# Editing an antibody Fv against a Desulforamulus transcriptional regulator

The target was a transcriptional regulator from Desulforamulus: MDEKEQLYVNLMMDHLPEDCEVIALKKQGYLTENMQFTQKAHQYVEDFLASKKEAVFLAIIELGPEARKSSIMKYAGIKQMGVLADVVNRLVVEGKVKKENGKFYILA

The starting Fv, numbered sequentially along each of VH and VL: VH: QVQLVQSGAEVKKPGSSVKVSCKVSGGSLYAGPINWVRQAPGQGLEWMGRIDLMLGTTNYAQKFQGRVTITADESTSTAYMELSSLRSEDTAVYYCARIYGFDALDIWGQGTMVTVSS VL: DIQMTQSPSSLSASVGDRVTITCQASQDINTDLNWYQHKPGKAPNLLISDATSLHTGVPSRFSGSGSGTHFTFTISSLQPEDIATYYCQHGDDNGILTFGQGTKLEIK

A model of the two together, with the target as the first chain:
Amino acid sequence: MDEKEQLYVNLMMDHLPEDCEVIALKKQGYLTENMQFTQKAHQYVEDFLASKKEAVFLAIIELGPEARKSSIMKYAGIKQMGVLADVVNRLVVEGKVKKENGKFYILA
Amino acid sequence: QVQLVQSGAEVKKPGSSVKVSCKVSGGSLYAGPINWVRQAPGQGLEWMGRIDLMLGTTNYAQKFQGRVTITADESTSTAYMELSSLRSEDTAVYYCARIYGFDALDIWGQGTMVTVSS
Amino acid sequence: DIQMTQSPSSLSASVGDRVTITCQASQDINTDLNWYQHKPGKAPNLLISDATSLHTGVPSRFSGSGSGTHFTFTISSLQPEDIATYYCQHGDDNGILTFGQGTKLEIK
Repeated sequence: MDEKEQLYVNLMMDHLPEDCEVIALKKQGYLTENMQFTQKAHQYVEDFLASKKEAVFLAIIELGPEARKSSIMKYAGIKQMGVLADVVNRLVVEGKVKKENGKFYILA
Repeated sequence: QVQLVQSGAEVKKPGSSVKVSCKVSGGSLYAGPINWVRQAPGQGLEWMGRIDLMLGTTNYAQKFQGRVTITADESTSTAYMELSSLRSEDTAVYYCARIYGFDALDIWGQGTMVTVSS
Repeated sequence: DIQMTQSPSSLSASVGDRVTITCQASQDINTDLNWYQHKPGKAPNLLISDATSLHTGVPSRFSGSGSGTHFTFTISSLQPEDIATYYCQHGDDNGILTFGQGTKLEIK
């Protein structure tokens, strides 16, 4: 139901869509005629992740390392587990979060 | 929709190698790590290893370290699992599968039967 | 390495019965546990992720609970099509996956 999150999922999770959705993505400038994602698509993905990284980082601080993933998602306004995973992955790569046996620790 | 399509059944002699392919159709090899899981007759599911093209890493189960090699060819959107020094115990159905979220395997290939006859 | 131990190894039940399968982790894994159904001749099918989250399209009679080291999978009212082997599975921080040994479910 979250249109912004669903657009991110469509652009990142590679479950591209019914023919009507493909037509819409092309019309909106996210997809080329050759089925390649545009710079507009890449920029949307970066902006979405930046917004959610901040929200997830704060959620981990507030809720603690043993928080359920569903609680982190609710705090950060994330509806899909795949989105949470992408955001946490970015925080781990950046050295801000450590994941250990299902627990999330702040590093920076 | 994303599908994982595997190569066909193989019959191999002990001591040889097998290379099973897993083509990602309707999706990207980068969307999630490709994992290999097998099931021998009468046995449970057994994870063998994975390749994560986003991170550029591979990981193997300790049991298969040294015998398994997992690779990918981006130009064909295909992952490969090669198992060497085959034994009769390696007779199994081999699956590829993709991670959803943190560690769940939501999309599976149809399986490839590999028979090692002694 | 983390070991996943399922109980029971097999069971028989009647249509309509409540069925419960357990999974024990050798150390605390928070909620990082998934459940699969595997029928002969088919690929495994993800039922539950993150201990409790029902996967898309999975009937609501399936449920999961638990955290830490002890996890439970329940079928509230067994159906004939639920004959299968069921597996729990964990993934560690390095991407290593571990399956339980499986529970074979049969209809009386």

All structures and shifts in binding came from computation, not experiment.

## VL p.Asp32Tyr and VL p.Asp50Met

The first mutant replaced two acids in the starting design, the initial reference. VL Asp32 formed salt bridges with target Lys69 and Lys99, while VL Asp50 paired with Lys69 and lay against Met81. Together, the edits were predicted to weaken binding greatly. No reliable pose emerged, but removing the lysines' charge partners was a likely cause.

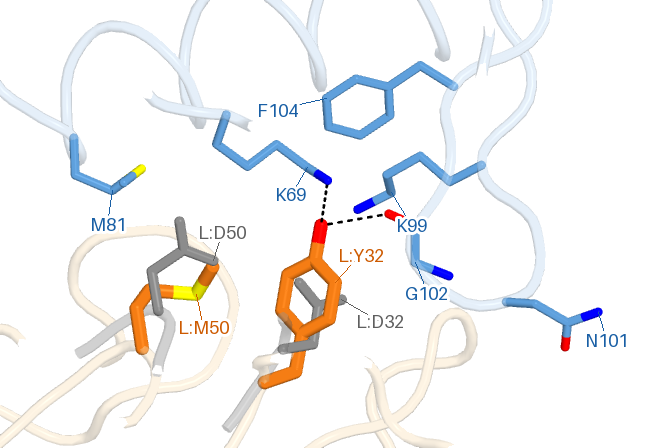
VL p.Asp32Tyr and VL p.Asp50Met near Lys69, Met81 and Lys99, with old side chains gray, new ones orange and target residues blue. The close-ups each come from a single predicted structure, whose polar contacts are dashed; the discussion ignores those that don't recur across predictions.

## VL p.Thr31Asp and VL p.Thr56Glu

VL Thr31, in CDR-L1, rested against target Arg68, while VL Thr56 had no lasting contact. The mutant was predicted to bind more tightly and became the reference, carrying both edits forward. VL Asp31 formed a salt bridge with target Lys69 and hydrogen-bonded to its backbone, and the VL Gly66 backbone gained a hydrogen bond to target Arg68. Since VL Glu56 stayed unengaged, the added acid beside this basic patch probably mattered more.

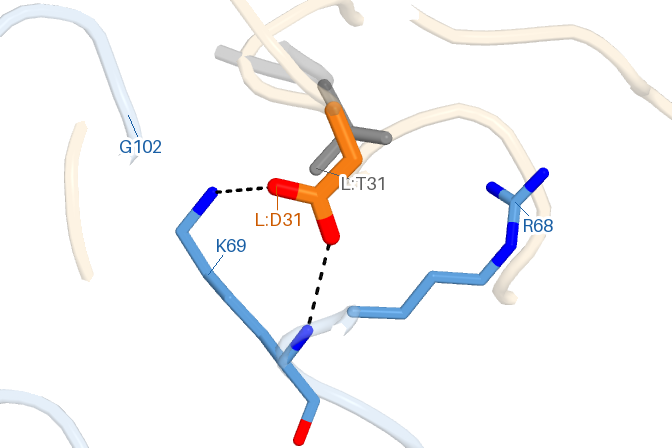
VL p.Thr31Asp beside target Arg68, Lys69 and Gly102.

## VH p.Ser28Asp and VH p.Asp52Asn

VH Ser28, in CDR-H1, lay against target Asp14, and VH Asp52 was off the interface. Predicted binding was essentially unchanged, so the reference stayed. VH Asp28 only grazed target Asp14, perhaps too lightly for the like charges to cost much, and VH Asn52 found no partner.

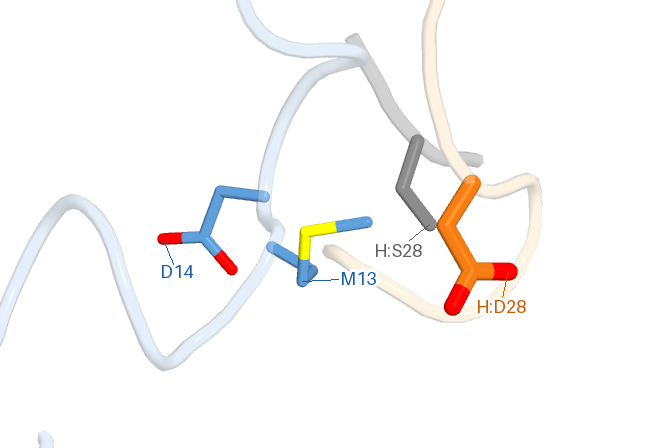
VH p.Ser28Asp beside target Met13 and Asp14.

## VH p.Ser28Asn and VH p.Tyr30Phe

VH Ser28 contacted target Asp14, which VH Tyr30 merely brushed. This mutant scored level with the reference and was not kept. VH Asn28 skimmed target Met13, and VH Phe30 held no contact, suggesting a tolerant edge of the interface.

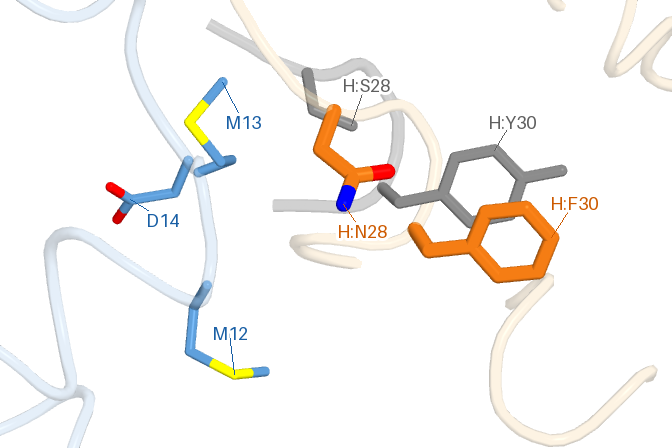
VH p.Ser28Asn and VH p.Tyr30Phe near target Met12, Met13 and Asp14.

## VH p.Leu105Phe and VL p.Asn30Ser

VL Asn30 nestled against target Glu66, Gly102 and Lys103, hydrogen-bonding to the Gly102 backbone. VH Leu105 had no stable contact. The result was a large predicted loss. VL Ser30 kept only the Gly102 interactions, the pose moved, and VL Asp32 lost its own hydrogen bond to that glycine. Serine may have been too small, although VH Phe105, still off the target, could have acted indirectly.

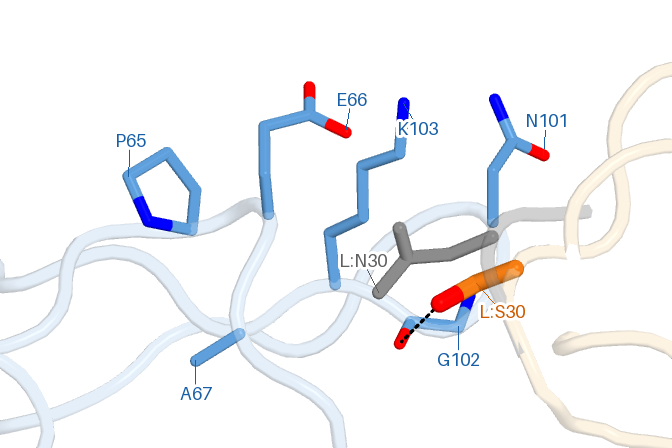
VL p.Asn30Ser among target Glu66, Gly102 and Lys103.

## VH p.Thr57Leu and VH p.Ile99Thr

Neither VH Thr57 in CDR-H2 nor VH Ile99 in CDR-H3 engaged the target consistently. Predicted binding hardly moved, and the reference stood. The replacements were equally unengaged, which probably explained the tolerance.

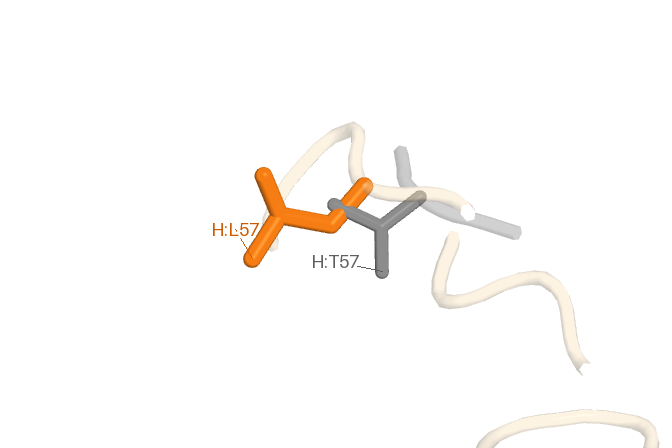
VH p.Thr57Leu, with no target residue near enough to show.

## VH p.Tyr30Gln and VL p.Asp31Lys

VH Tyr30 brushed target Asp14, while VL Asp31 held both the charge and the backbone of target Lys69. The edits were predicted to destabilize the complex severely. VH Gln30 made no steady contact, and VL Lys31 placed a positive charge near target Arg68. The Fv shifted, and VL Asp28 lost its salt bridge to target Lys103. Exchanging attraction for repulsion was the likely problem.

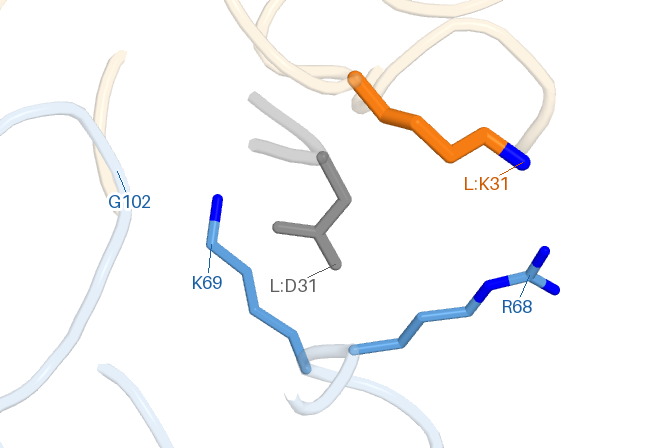
VL p.Asp31Lys beside target Arg68 and Lys69.

## VL p.Asp31Thr and VL p.Ile96Thr

Threonine replaced both VL Asp31, a partner of target Lys69, and VL Ile96, which lacked a target partner. The mutant scored far below the reference. VL Thr31 only grazed target Arg68 and Lys69, and VL Thr96 remained unengaged. VL Asp50 left target Met81, and the VL Gly66 bond to target Arg68 disappeared. The aspartate thus seemed to support contacts beyond its own.

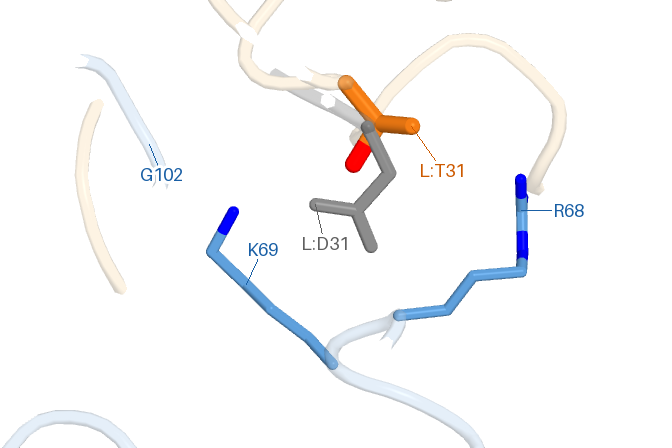
VL p.Asp31Thr near target Arg68, Lys69 and Gly102.

## VH p.Thr58Ile and VL p.Asp31Thr

The same reversion beside target Lys69 came with an edit at VH Thr58, outside the interface. Binding was predicted to weaken. VL Thr31 again made only glancing contact, the same two neighboring interactions vanished, and VL Asn30 slipped off target Glu66. VH Ile58 stayed clear of the target. The repeat implicated the missing acid, but the contacts did not explain why this loss was smaller.

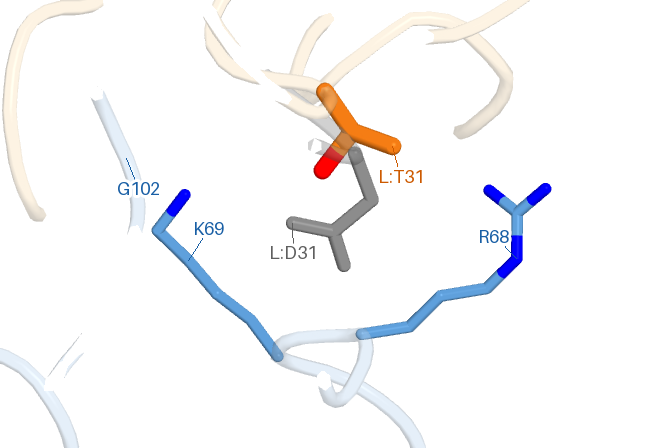
VL p.Asp31Thr alongside target Arg68 and Lys69.

## VL p.Asp28Asn and VL p.Asp31Gly

VL Asp28 paired with target Lys103 while sitting near the like-charged Glu66, and VL Asp31 paired with target Lys69. Removing both acids gave a predicted loss. VL Asn28 and VL Gly31 touched the target only faintly. Although VL Asp50 gained a hydrogen bond to the target Lys69 backbone, VL Asp32 and VL Asp93 both lost their salt bridges to target Lys99, suggesting that these charges worked as a network.

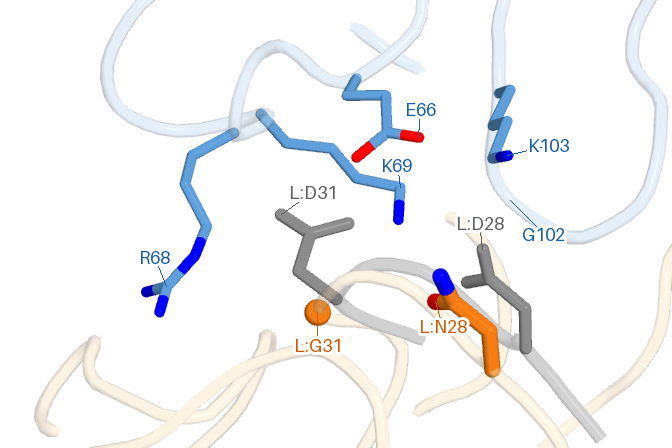
VL p.Asp28Asn and VL p.Asp31Gly near target Glu66, Arg68, Lys69 and Lys103.

## VH p.Ala31Val and VH p.Tyr100Phe

VH Ala31 touched target His15 and hydrogen-bonded to it through its own backbone. VH Tyr100, in CDR-H3, lay against target His15 and Gly82 and hydrogen-bonded to Gln80. The pair was predicted to strengthen binding, and this mutant became the reference.

VH Phe100 gave up the hydrogen bond but added packing against target Val9 and Met13, while VH Val31 still leaned on His15. VH Val2 and VH Arg98 also reached target His15, and VH Gly66 bonded backbone to backbone with target Leu16. Dropping the hydroxyl plausibly let the ring settle onto nonpolar surface, though neither edit was tested alone.

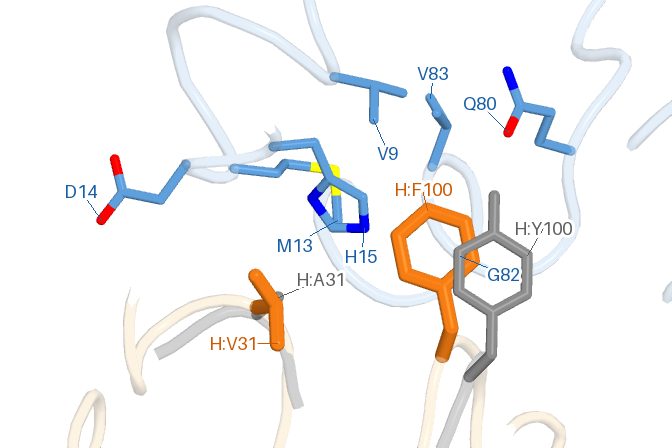
VH p.Tyr100Phe and VH p.Ala31Val among target Val9, Met13, His15 and Gly82.

## VH p.Phe100Glu and VL p.Asp31Glu

VH Phe100 covered target Val9, Met13, His15 and Gly82, and VL Asp31 held target Lys69. With glutamate at both sites, the Fv was predicted to bind far more weakly. VH Glu100 made only marginal contacts, and VH Arg98 lost its bond to target His15. VL Glu31 kept the hydrogen bond to the target Lys69 backbone but moved its salt bridge to Arg68. Putting a charge on the largely nonpolar patch was probably the costlier change.

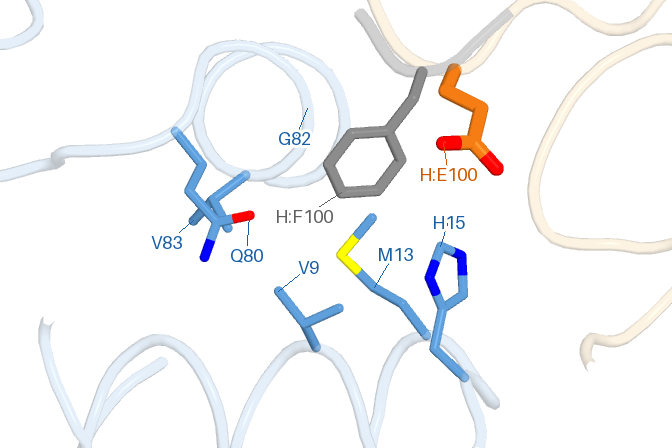
VH p.Phe100Glu near target Val9, Met13, His15 and Gly82.

## VH p.Val31Leu and VH p.Phe100Thr

VH Val31 touched target His15, part of the patch under VH Phe100. This mutant scored below the reference. VH Leu31 additionally reached target Met13, but VH Thr100 only skimmed target Gly82 and Ala85, and hydrogen bonds to target Asp14 and His15 were lost. A larger neighbor apparently could not make up for the missing ring.

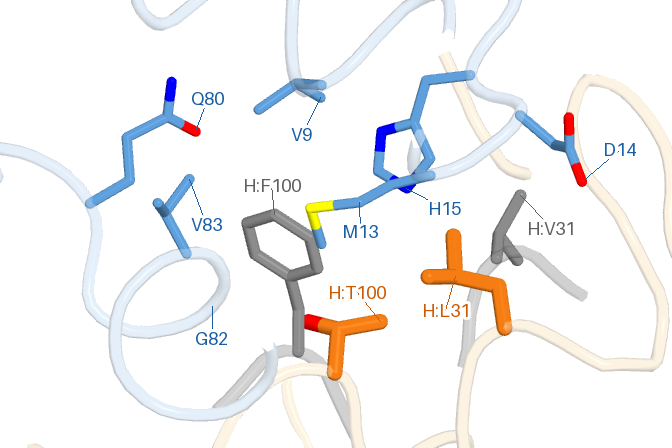
VH p.Phe100Thr and VH p.Val31Leu near target Met13, His15 and Gly82.

## VL p.Asn30Asp and VL p.Asp31Thr

VL Asn30 sat against target Glu66, Gly102 and Lys103, and VL Asp31 gripped target Lys69. Moving the acid one position earlier brought a large predicted loss. In an altered pose, VL Asp30 paired with target Arg68 and VL Thr31 lost steady contact, while VH contacts with target Leu16 and His15 also gave way. The loop's net charge was unchanged, so placement seemed to matter.

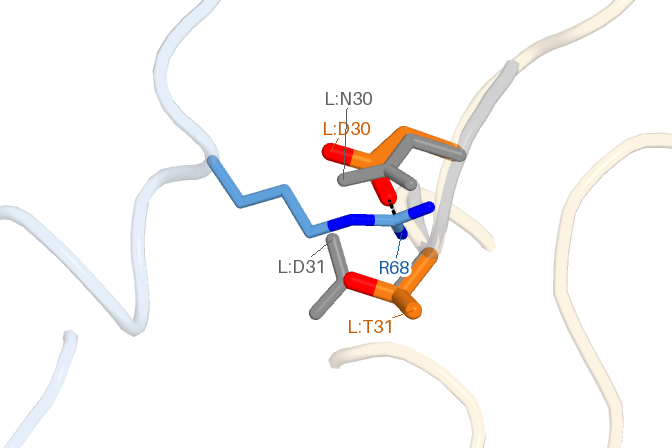
VL p.Asn30Asp and VL p.Asp31Thr near target Arg68, with the old binder overlaid on the new pose.

## VL p.Asn30His and VL p.Thr52Val

VL Asn30 contacted target Glu66, Gly102 and Lys103, while VL Thr52 brushed target Arg68 and Ser70. The prediction was neutral, leaving the reference in place. VL His30 kept all three packing partners and moved its hydrogen bond to the target Ala67 backbone. VL Val52 met target Arg68, while VL Asp32 lost its links to target Lys99 and Gly102. Set beside the serine and aspartate mutants, this suggested that retained packing counted for more than one particular hydrogen bond.

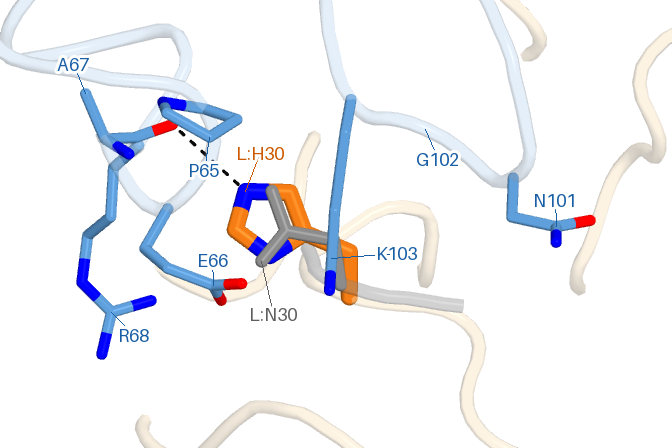
VL p.Asn30His among target Glu66, Ala67, Gly102 and Lys103.

## VH p.Gly26Ile and VH p.Phe100Leu

VH Gly26 shared a backbone hydrogen bond with target Leu16, and VH Phe100 covered the patch around target Met13. The edits were predicted to destabilize the complex. VH Ile26 rested against target Leu16, but VH Leu100 made no lasting contact. Hydrophobicity without the ring's size and shape seemed insufficient, although losing a flexible glycine may also have contributed.

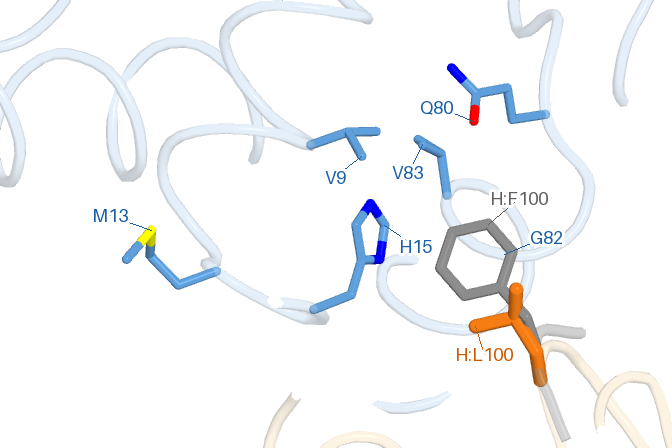
VH p.Phe100Leu near target Val9, Met13 and His15.

## VH p.Gly101Glu and VL p.Asp31Ser

VH Gly101 lightly touched target Met81, Gly82 and Ala85, and VL Asp31 held target Lys69. The mutant scored far below the reference. VH Glu101 pressed against target Met81, VL Ser31 only grazed target Arg68, and VH contacts with target Val9, His15 and Leu16 were lost. Both added bulk in CDR-H3 and the missing salt bridge were plausible causes.

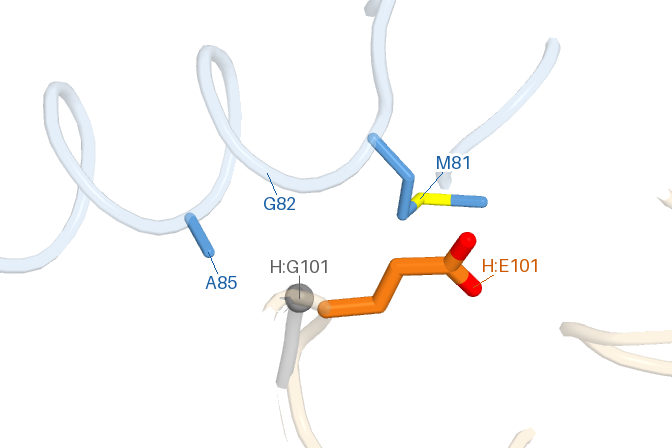
VH p.Gly101Glu beside target Met81, Gly82 and Ala85.

## The final design: VH p.Ala31Val, VH p.Tyr100Phe, VL p.Thr31Asp and VL p.Thr56Glu

The best design carried these four edits. It had a confidently modelled interface and was predicted to bind far more tightly than the start.

Its sequence: VH: QVQLVQSGAEVKKPGSSVKVSCKVSGGSLYVGPINWVRQAPGQGLEWMGRIDLMLGTTNYAQKFQGRVTITADESTSTAYMELSSLRSEDTAVYYCARIFGFDALDIWGQGTMVTVSS VL: DIQMTQSPSSLSASVGDRVTITCQASQDINDDLNWYQHKPGKAPNLLISDATSLHEGVPSRFSGSGSGTHFTFTISSLQPEDIATYYCQHGDDNGILTFGQGTKLEIK

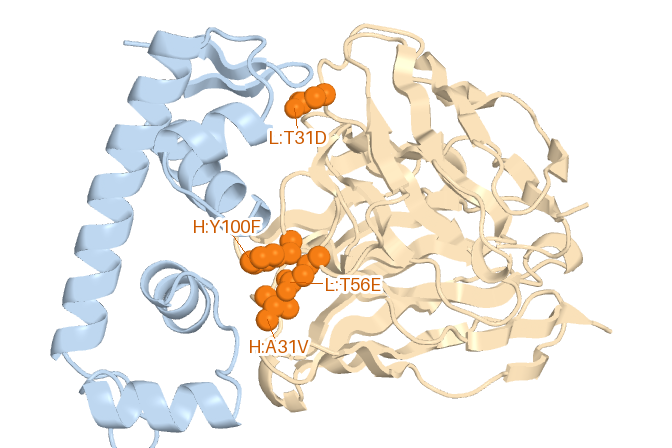
The final complex, with the target pale blue, the binder pale orange and the changed side chains as orange spheres.

On the VL side, the predictions favored acids facing target Lys69 and Lys99. The evidence was strongest for VL Asp31, since every mutant replacing it scored lower, though always alongside a second edit. VL Asp32 and VL Asp50 were supported as a pair, and VL Asp28 and VL Asp93 supplied further salt bridges. VL position 30 suited asparagine or histidine, polar side chains that spanned target Glu66, Gly102 and Lys103.

On the VH side, they favored phenylalanine at position 100 against target Val9, Met13, His15 and Gly82, accompanied by VH Val31 and a small VH Gly101. VH Phe102 was never edited, but its broad packing, including target Met81, Leu84, Val88 and Phe104, suggested an anchor worth preserving.

The predictions argued against removing, reversing or relocating the charge of VL Asp31, against serine at VL position 30, and against charged or smaller substitutes for VH Phe100.